The target is a bacterial protein containing a UPF0033 domain, and the binder is an antibody Fv. The site is a patch of neighbouring loops and the start of a helix, with several acidic side chains exposed.

Target sequence: MAETVDARGLSCPQPVINAHKKMKETGSGTFEVLVDTATSRDNVTRMATREGWNAEVREEGEDILLVLKK

Starting heavy and light chains: VH: EVQLQQSGAELARPGASVKLSCKASGYDFTSSSMQWVKQRPGQGLEWIGAIRPSTGITRYIQNFKGKATLTADKSSSTAYMQLSSLASEDSAVYYCARMRRIGGKPIEDYWGQGTSVTVSS VL: DIVMTQSPASLSMAIGEKVTIRCITSTDIGNSLNWYQQKPGEPPKLLISEASKLAPGVPSRFSSSGYGTDFVFTIENMLSEDVADYYCLQSYDIPLTFGGGTKLEIK

In silico complex, binder last:
Amino acid sequence: MAETVDARGLSCPQPVINAHKKMKETGSGTFEVLVDTATSRDNVTRMATREGWNAEVREEGEDILLVLKK
Amino acid sequence: EVQLQQSGAELARPGASVKLSCKASGYDFTSSSMQWVKQRPGQGLEWIGAIRPSTGITRYIQNFKGKATLTADKSSSTAYMQLSSLASEDSAVYYCARMRRIGGKPIEDYWGQGTSVTVSS
Amino acid sequence: DIVMTQSPASLSMAIGEKVTIRCITSTDIGNSLNWYQQKPGEPPKLLISEASKLAPGVPSRFSSSGYGTDFVFTIENMLSEDVADYYCLQSYDIPLTFGGGTKLEIK
Repeated sequence: MAETVDARGLSCPQPVINAHKKMKETGSGTFEVLVDTATSRDNVTRMATREGWNAEVREEGEDILLVLKK
Repeated sequence: EVQLQQSGAELARPGASVKLSCKASGYDFTSSSMQWVKQRPGQGLEWIGAIRPSTGITRYIQNFKGKATLTADKSSSTAYMQLSSLASEDSAVYYCARMRRIGGKPIEDYWGQGTSVTVSS
Repeated sequence: DIVMTQSPASLSMAIGEKVTIRCITSTDIGNSLNWYQQKPGEPPKLLISEASKLAPGVPSRFSSSGYGTDFVFTIENMLSEDVADYYCLQSYDIPLTFGGGTKLEIK
């Protein structure tokens, strides 16, 4: 099962920091990041792409789920 | 038949605190955020912040951090906003609202009737 | 924060004339823009969502168009009941932000 980093309610840059930390812990594979702002979505996605991860965006009500794969 | 019923007018002295309430009915209170908007007399609309009743997550515009505190009571379907350290610039009408924020299916806006707060010197 | 620049700040129009109000955003918000009408003593009322979709019960003389950063709101054939304040709101990102408003009066 993919793990989820819940970064909702956090201020920049904390969502990016938390997602990047999980990437380093995992190395490769799949995990999810849950954010609640367009800014967090964009910043995490940009960082993920820079680190060689694929990011899929799913919008679910007020939540934004990012599925990160490498 | 969604309704947002706000508490009555407040008269307060400078430095005091007030707690405004917004009781929701006619929809699932936990399904969306409750938002708060300020309007000073003769002025425009200013978004204060929002709370998700399901999680307690809050967001504030910078000017209201430390001024406003948002809470929600799921059992009574009531959202609250506390305003602290009141000053004359806090005299305004305060609205609670359920407003569309992010994509997905259209949801109708619902607004409370507004609560007048007057801070007298 | 996304800055909303709404113009004009006030407008006097005769009955039957066309009203035009603009809202310009500091960043691309797609179609995530709403228009509100507010009459004295009342909460704002949603007229248009997603830049162009009329809310239920709103007369067809109200319309809007735009995408990205430049949005236009129109009232065809102004009526006396259209005297109100009008606001745009971006619903794209937190914090939500309103335009400065337009006071519409009868000439």

Numbering runs sequentially along each chain rather than following an antibody scheme. All structures and binding effects here are computed, and none is measured.

At the start, heavy-chain S33 hydrogen bonds to target E62, and heavy-chain R52 and R101 form salt bridges with it. R52 also pairs with target D63, though it lies near the like charge of target R8, on which heavy-chain I57 rests. Heavy-chain R59 forms a salt bridge with target D36, while light-chain Y92, D93 and I94 cover target T37 to T39. Each step mutates the parent, meaning the best design so far.

We begin with G to T at heavy-chain position 103, in CDR-H3, and computed binding goes up. Neither residue makes a steady contact with the target at this stage, so contacts do not explain the gain. Threonine may restrict a loop that glycine leaves flexible. T103 is carried forward.

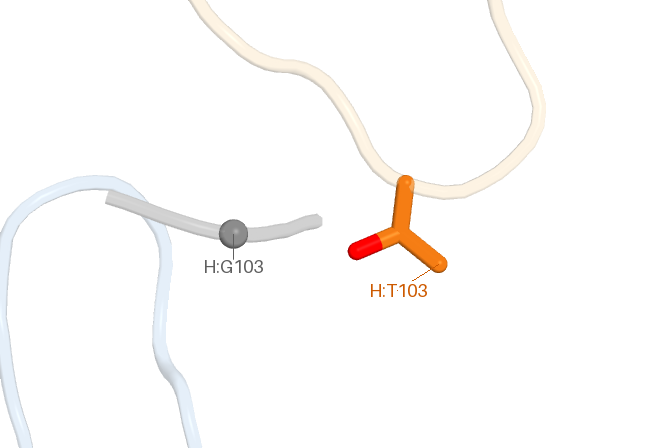
G to T at heavy-chain 103, with the old binder laid onto the new pose and no target residue close enough to draw; close-ups show old side chains gray, new ones orange and target residues blue. These views use one predicted model apiece and draw its polar contacts as dashes; the text counts only contacts that most of the models share.

Next comes S to Y at heavy-chain position 33, in CDR-H1, which gives a much poorer predicted binder. Tyrosine keeps the backbone hydrogen bond to target E62, gives up the side-chain one, and reaches target D36 instead. Other contacts appear, but heavy-chain R52 loses its hold on E62. The ring may be hard to accommodate among its present neighbours, and the parent keeps serine.

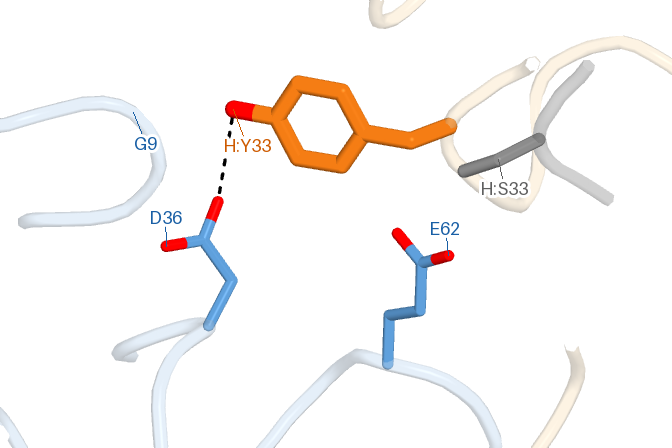
S to Y at heavy-chain 33, with target G9, D36 and E62.

With R to W at heavy-chain position 59, in CDR-H2, predicted affinity is far lower. The arginine lies against target G9, hydrogen bonds to the L10 backbone and pairs with D36. Tryptophan cannot form that salt bridge, and the variant has no reliable pose to show what it does instead. R59 stays.

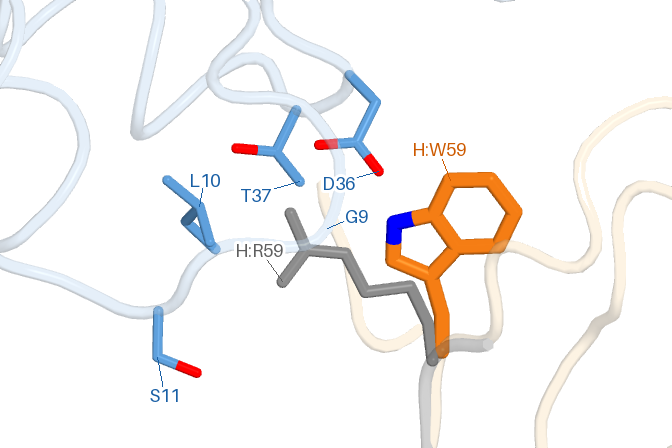
R to W at heavy-chain 59, laid onto the earlier design's pose, with target G9, L10, S11, D36 and T37.

Combining S to Y at heavy-chain position 33 with R to W at heavy-chain position 59 is predicted to destabilize the complex severely. The side-chain bonds that serine and arginine make to target E62 and D36 are removed together, and no credible pose emerges. On this parent, neither aromatic rescues the other.

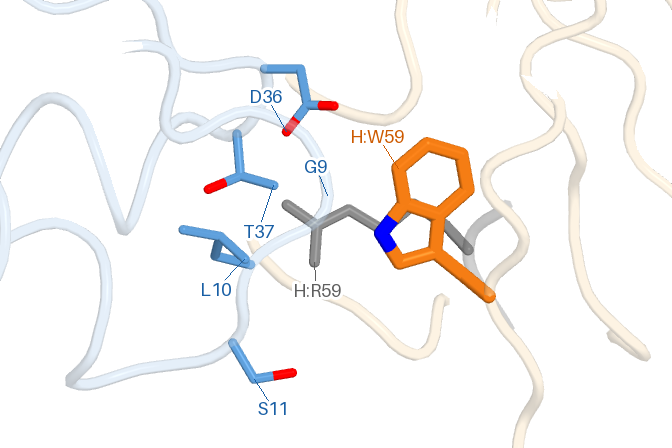
R to W at heavy-chain 59, with target G9, L10, S11, D36 and T37.

The next step pairs R to W at heavy-chain position 59 with I to Y at light-chain position 94, in CDR-L3. Computed binding goes down sharply. The parent's I94 lies against target T37, but the variant cannot be placed with confidence. Since W59 alone is already costly here, we learn little about the tyrosine.

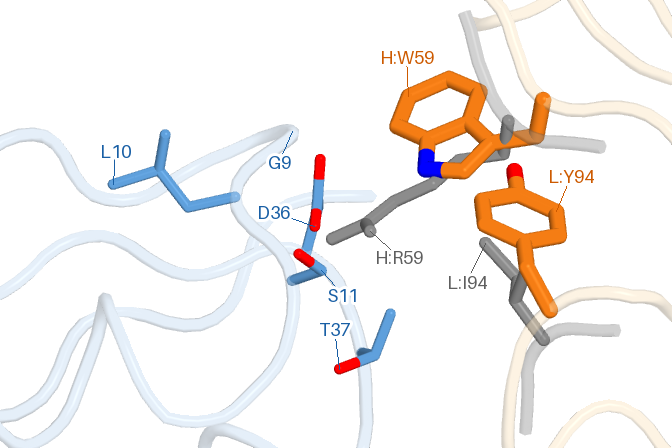
R to W at heavy-chain 59 and I to Y at light-chain 94, with target G9, L10, S11, D36 and T37.

A variant with S to Y at heavy-chain position 33 and I to P at heavy-chain position 107 is expected to be a much weaker binder. I107, in CDR-H3, has no stable contact with the target, so proline would probably act through loop shape. The pose is unreliable, and Y33 could account for the loss by itself.

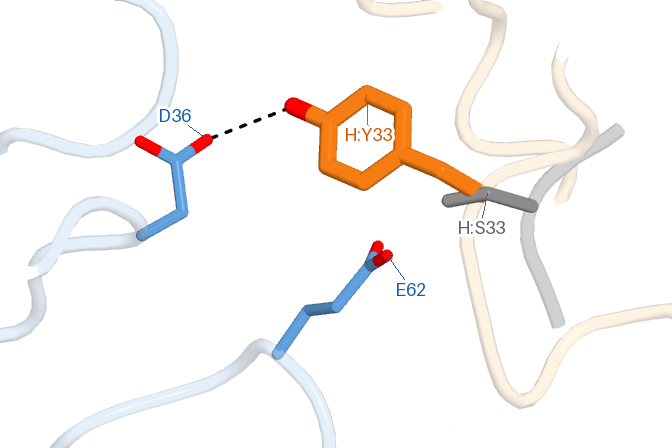
S to Y at heavy-chain 33, with target D36 and E62.

When T to P at heavy-chain position 55 accompanies R to W at heavy-chain position 59, predicted affinity is far lower. T55, in CDR-H2, only grazes target R8, and proline there does not make up for replacing the arginine. With no trustworthy pose to inspect, the parent remains the T103 design.

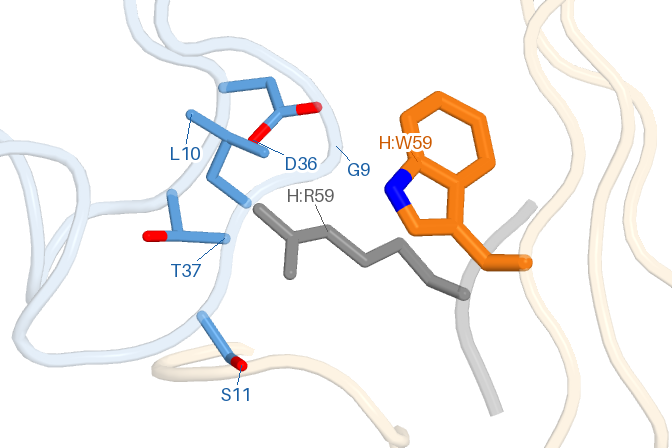
R to W at heavy-chain 59, with target G9, L10, S11, D36 and T37.

Now T to P at heavy-chain position 55 is joined by I to Y at light-chain position 94, and the result is a better predicted binder. Proline packs against target R8, while tyrosine takes over the contact with target T37. Heavy-chain I57 gains target G9 and light-chain Y92 settles against target T39, although some hydrogen bonds are lost, including that of Y92 to target R41. Closer packing may outweigh those losses, but the credit cannot be divided. Both mutations enter the parent.

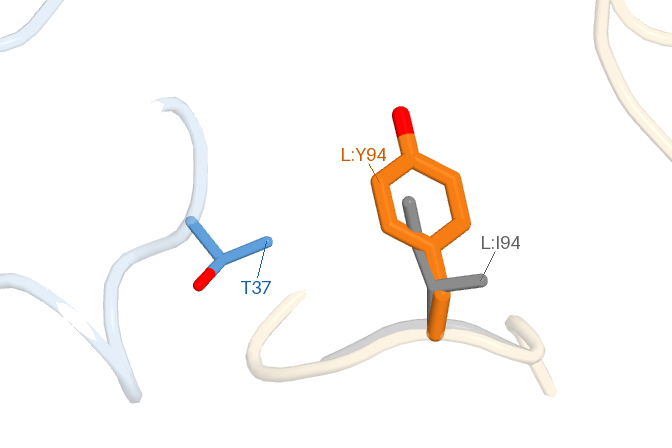
I to Y at light-chain 94, with the old binder laid onto the new pose and target T37 drawn.

Changing P to D at heavy-chain position 55 and D to T at light-chain position 93 makes computed binding go down steeply. The parent's proline rests on target R8 and its aspartate on target T39. An aspartate near R8 might seem complementary, but no dependable pose supports such a pairing, and either mutation could be responsible. Neither is kept.

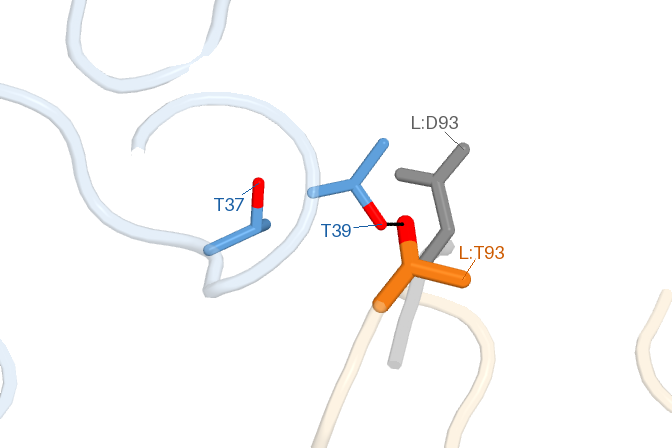
D to T at light-chain 93, with target T37 and T39.

With S to K at heavy-chain position 32 and S to I at light-chain position 32, predicted affinity is essentially unchanged. The lysine only brushes target G61 and E62, forming no salt bridge, and the isoleucine only brushes target A38 and R41. Both positions remain as peripheral as they were with serine, and the parent stands.

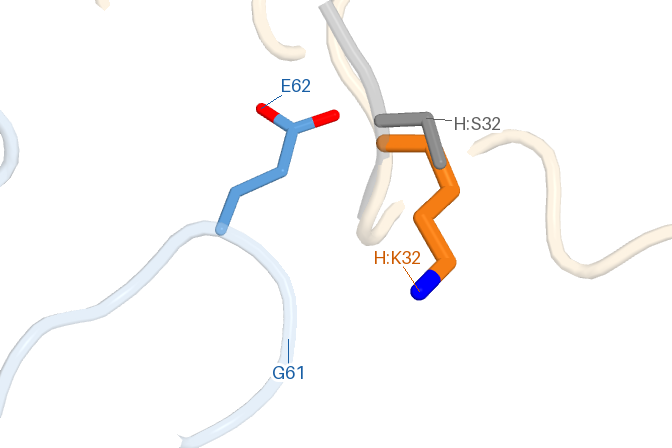
S to K at heavy-chain 32, with target G61 and E62.

Mutating I to S at heavy-chain position 57 along with D to T at light-chain position 93 is predicted to destabilize the complex greatly. Isoleucine covers target R8 and G9, a surface that serine is probably too small to supply. However, the pose is uncertain and the residue facing target T39 also changes, so the cause is unresolved. Both are discarded.

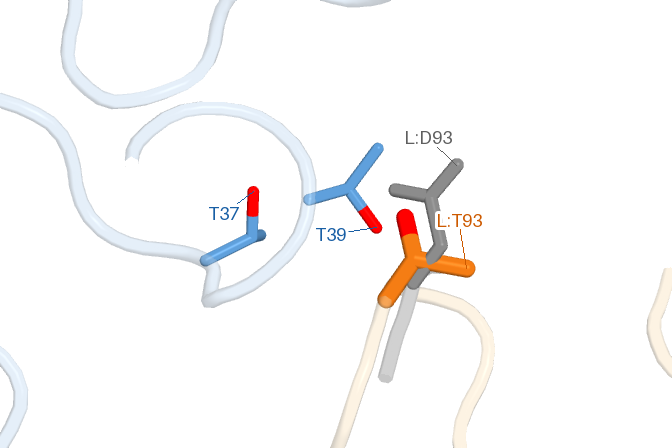
D to T at light-chain 93, with target T37 and T39.

In the light chain, S to T at position 32 with Y to H at position 92 leaves computed binding about level. T32 makes no lasting contact. Histidine loses the tyrosine's contacts with target D42 but hydrogen bonds backbone to backbone with both A38 and T39, and light-chain D93 regains a hydrogen bond to T39. This looks like an even trade, and the parent is retained.

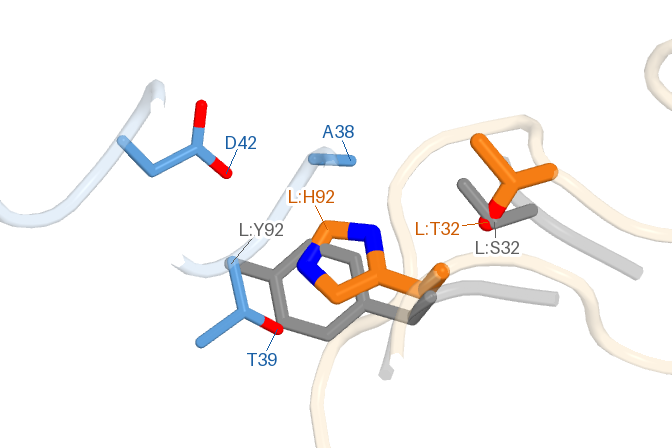
Y to H at light-chain 92 and S to T at light-chain 32, with target A38, T39 and D42.

In the heavy chain, P to T at position 55 with I to G at position 107 yields a poorer predicted binder. The restored threonine hardly reaches target R8, and position 107 still has no steady contact. Lost packing or a looser CDR-H3 could each explain the result. P55 and I107 stay.

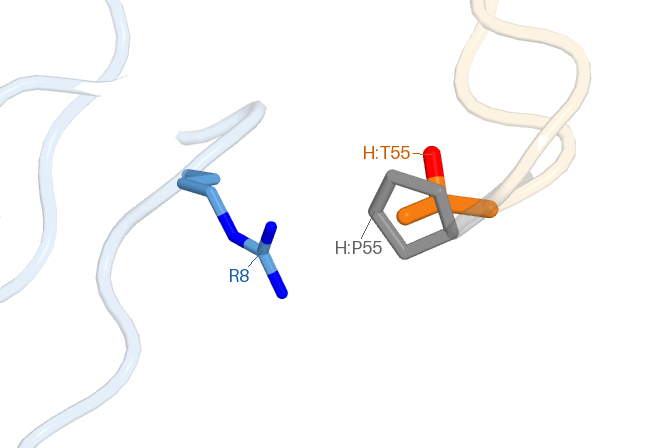
P to T at heavy-chain 55, with target R8.

Returning to the light chain, S to N at position 32 with Y to Q at position 92 is expected to give a stronger binder. N32 just skims target A38 and R41. Glutamine makes the same backbone bonds to A38 and T39 as histidine, but its flexible amide side chain hydrogen bonds to both T39 and D42. Light-chain D93 again bonds to T39. This fuller polar network plausibly helps, although neither mutation is tested alone. Both are carried forward.

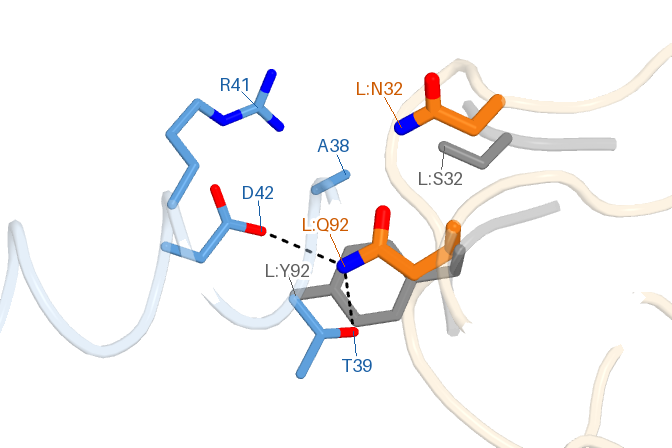
Y to Q at light-chain 92 and S to N at light-chain 32, with target A38, T39, R41 and D42.

With only D to T at light-chain position 93, predicted affinity is lower. Aspartate hydrogen bonds to and packs against target T39, whereas threonine makes only glancing contact with T37 and T39. Light-chain Q92 also loses its bond to target D42. A carboxylate seems better suited to this helix start, and T93 probably contributed to the earlier losses in which it appeared. D93 stays.

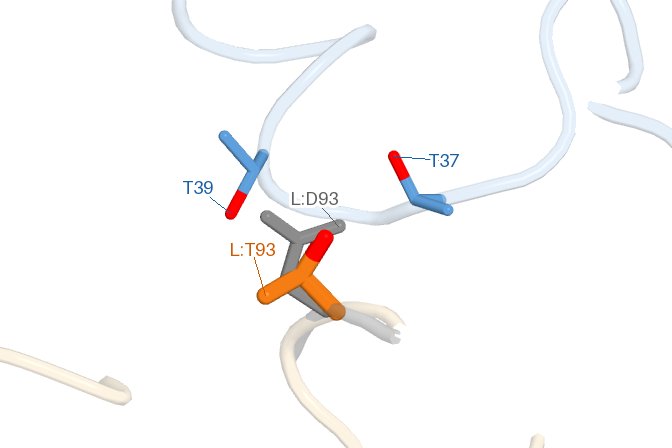
D to T at light-chain 93, with target T37 and T39.

On the current parent, S to Y at heavy-chain position 33 with R to W at heavy-chain position 59 makes computed binding go up. Tryptophan spreads over target G9, L10, S11, D36 and T37, and both aromatics hydrogen bond to D36, replacing the salt bridge. In the heavy chain, R98 now pairs with target E62, R101 bonds to the D36 backbone and I102 meets target I64, while I57 leaves G9.

This same pair fares very badly earlier. The parent has since acquired heavy-chain P55 and light-chain N32, Q92 and Y94, which may together set a pose with room for the rings, though we cannot tell which are needed. Both mutations are kept.

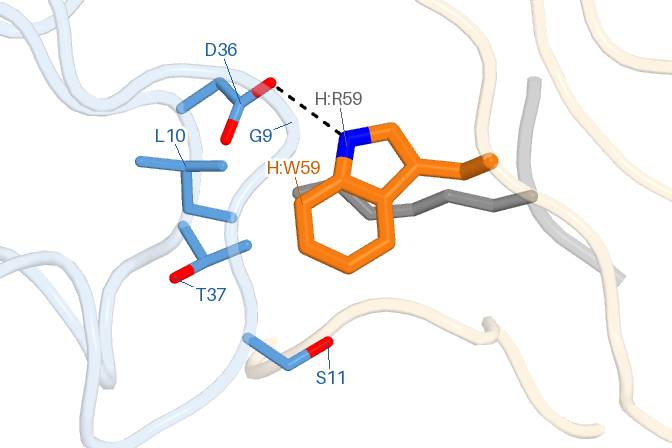
R to W at heavy-chain 59, with target G9, L10, S11, D36 and T37.

Changing S to N at heavy-chain position 31 and S to Y at heavy-chain position 32 is predicted to destabilize the complex. N31 stays marginal, but Y32 packs against target E62, and the salt bridge from heavy-chain R98 to E62 disappears. The ring may displace a more useful charged partner. The parent keeps both serines.

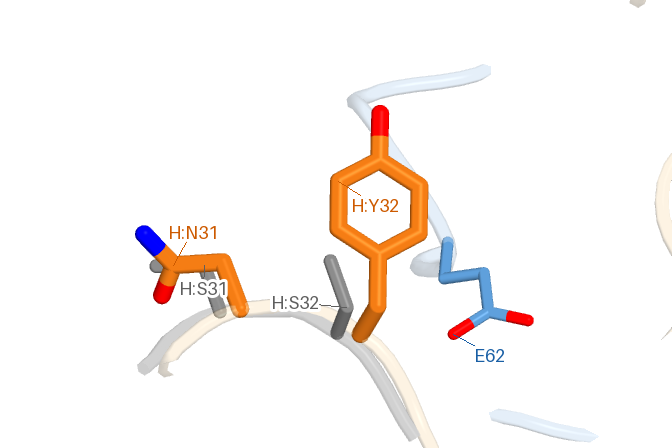
S to Y at heavy-chain 32 and S to N at heavy-chain 31, with target E62.

The best design overall carries heavy-chain Y33, P55, W59 and T103 with light-chain N32, Q92 and Y94. It has a confidently modelled interface and far higher predicted affinity than the start. Its T103 now packs on target E62 and hydrogen bonds to the G61 backbone.

Final sequences: VH: EVQLQQSGAELARPGASVKLSCKASGYDFTSSYMQWVKQRPGQGLEWIGAIRPSPGITWYIQNFKGKATLTADKSSSTAYMQLSSLASEDSAVYYCARMRRITGKPIEDYWGQGTSVTVSS VL: DIVMTQSPASLSMAIGEKVTIRCITSTDIGNNLNWYQQKPGEPPKLLISEASKLAPGVPSRFSSSGYGTDFVFTIENMLSEDVADYYCLQSQDYPLTFGGGTKLEIK

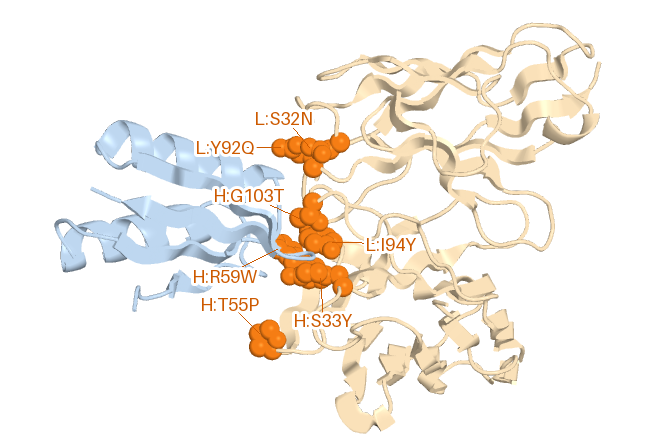
The final complex, with the target pale blue, the binder pale orange and side chains that differ from the start as orange spheres.

For this target, the predictions favor positive charge at E62 and D63, supplied by heavy-chain R98, R101 and R52. Around target D36 and the G9 to S11 loop they favor aromatics that can hydrogen bond, heavy-chain Y33 and W59, but only together and with the other mutations in place. Near target R8 they favor nonpolar heavy-chain I57 and P55. At target T37 to T39 they favor light-chain Y94 for packing, Q92 for hydrogen bonding and an aspartate at 93.

The predictions argue against threonine at light-chain 93 and, less certainly because the mutations come in pairs, against small polar residues at heavy-chain 55 and 57 or a ring at heavy-chain 32 that crowds target E62. They also argue against judging a large side chain in just one background, since the same aromatics can lower or raise computed binding depending on the rest of the antibody.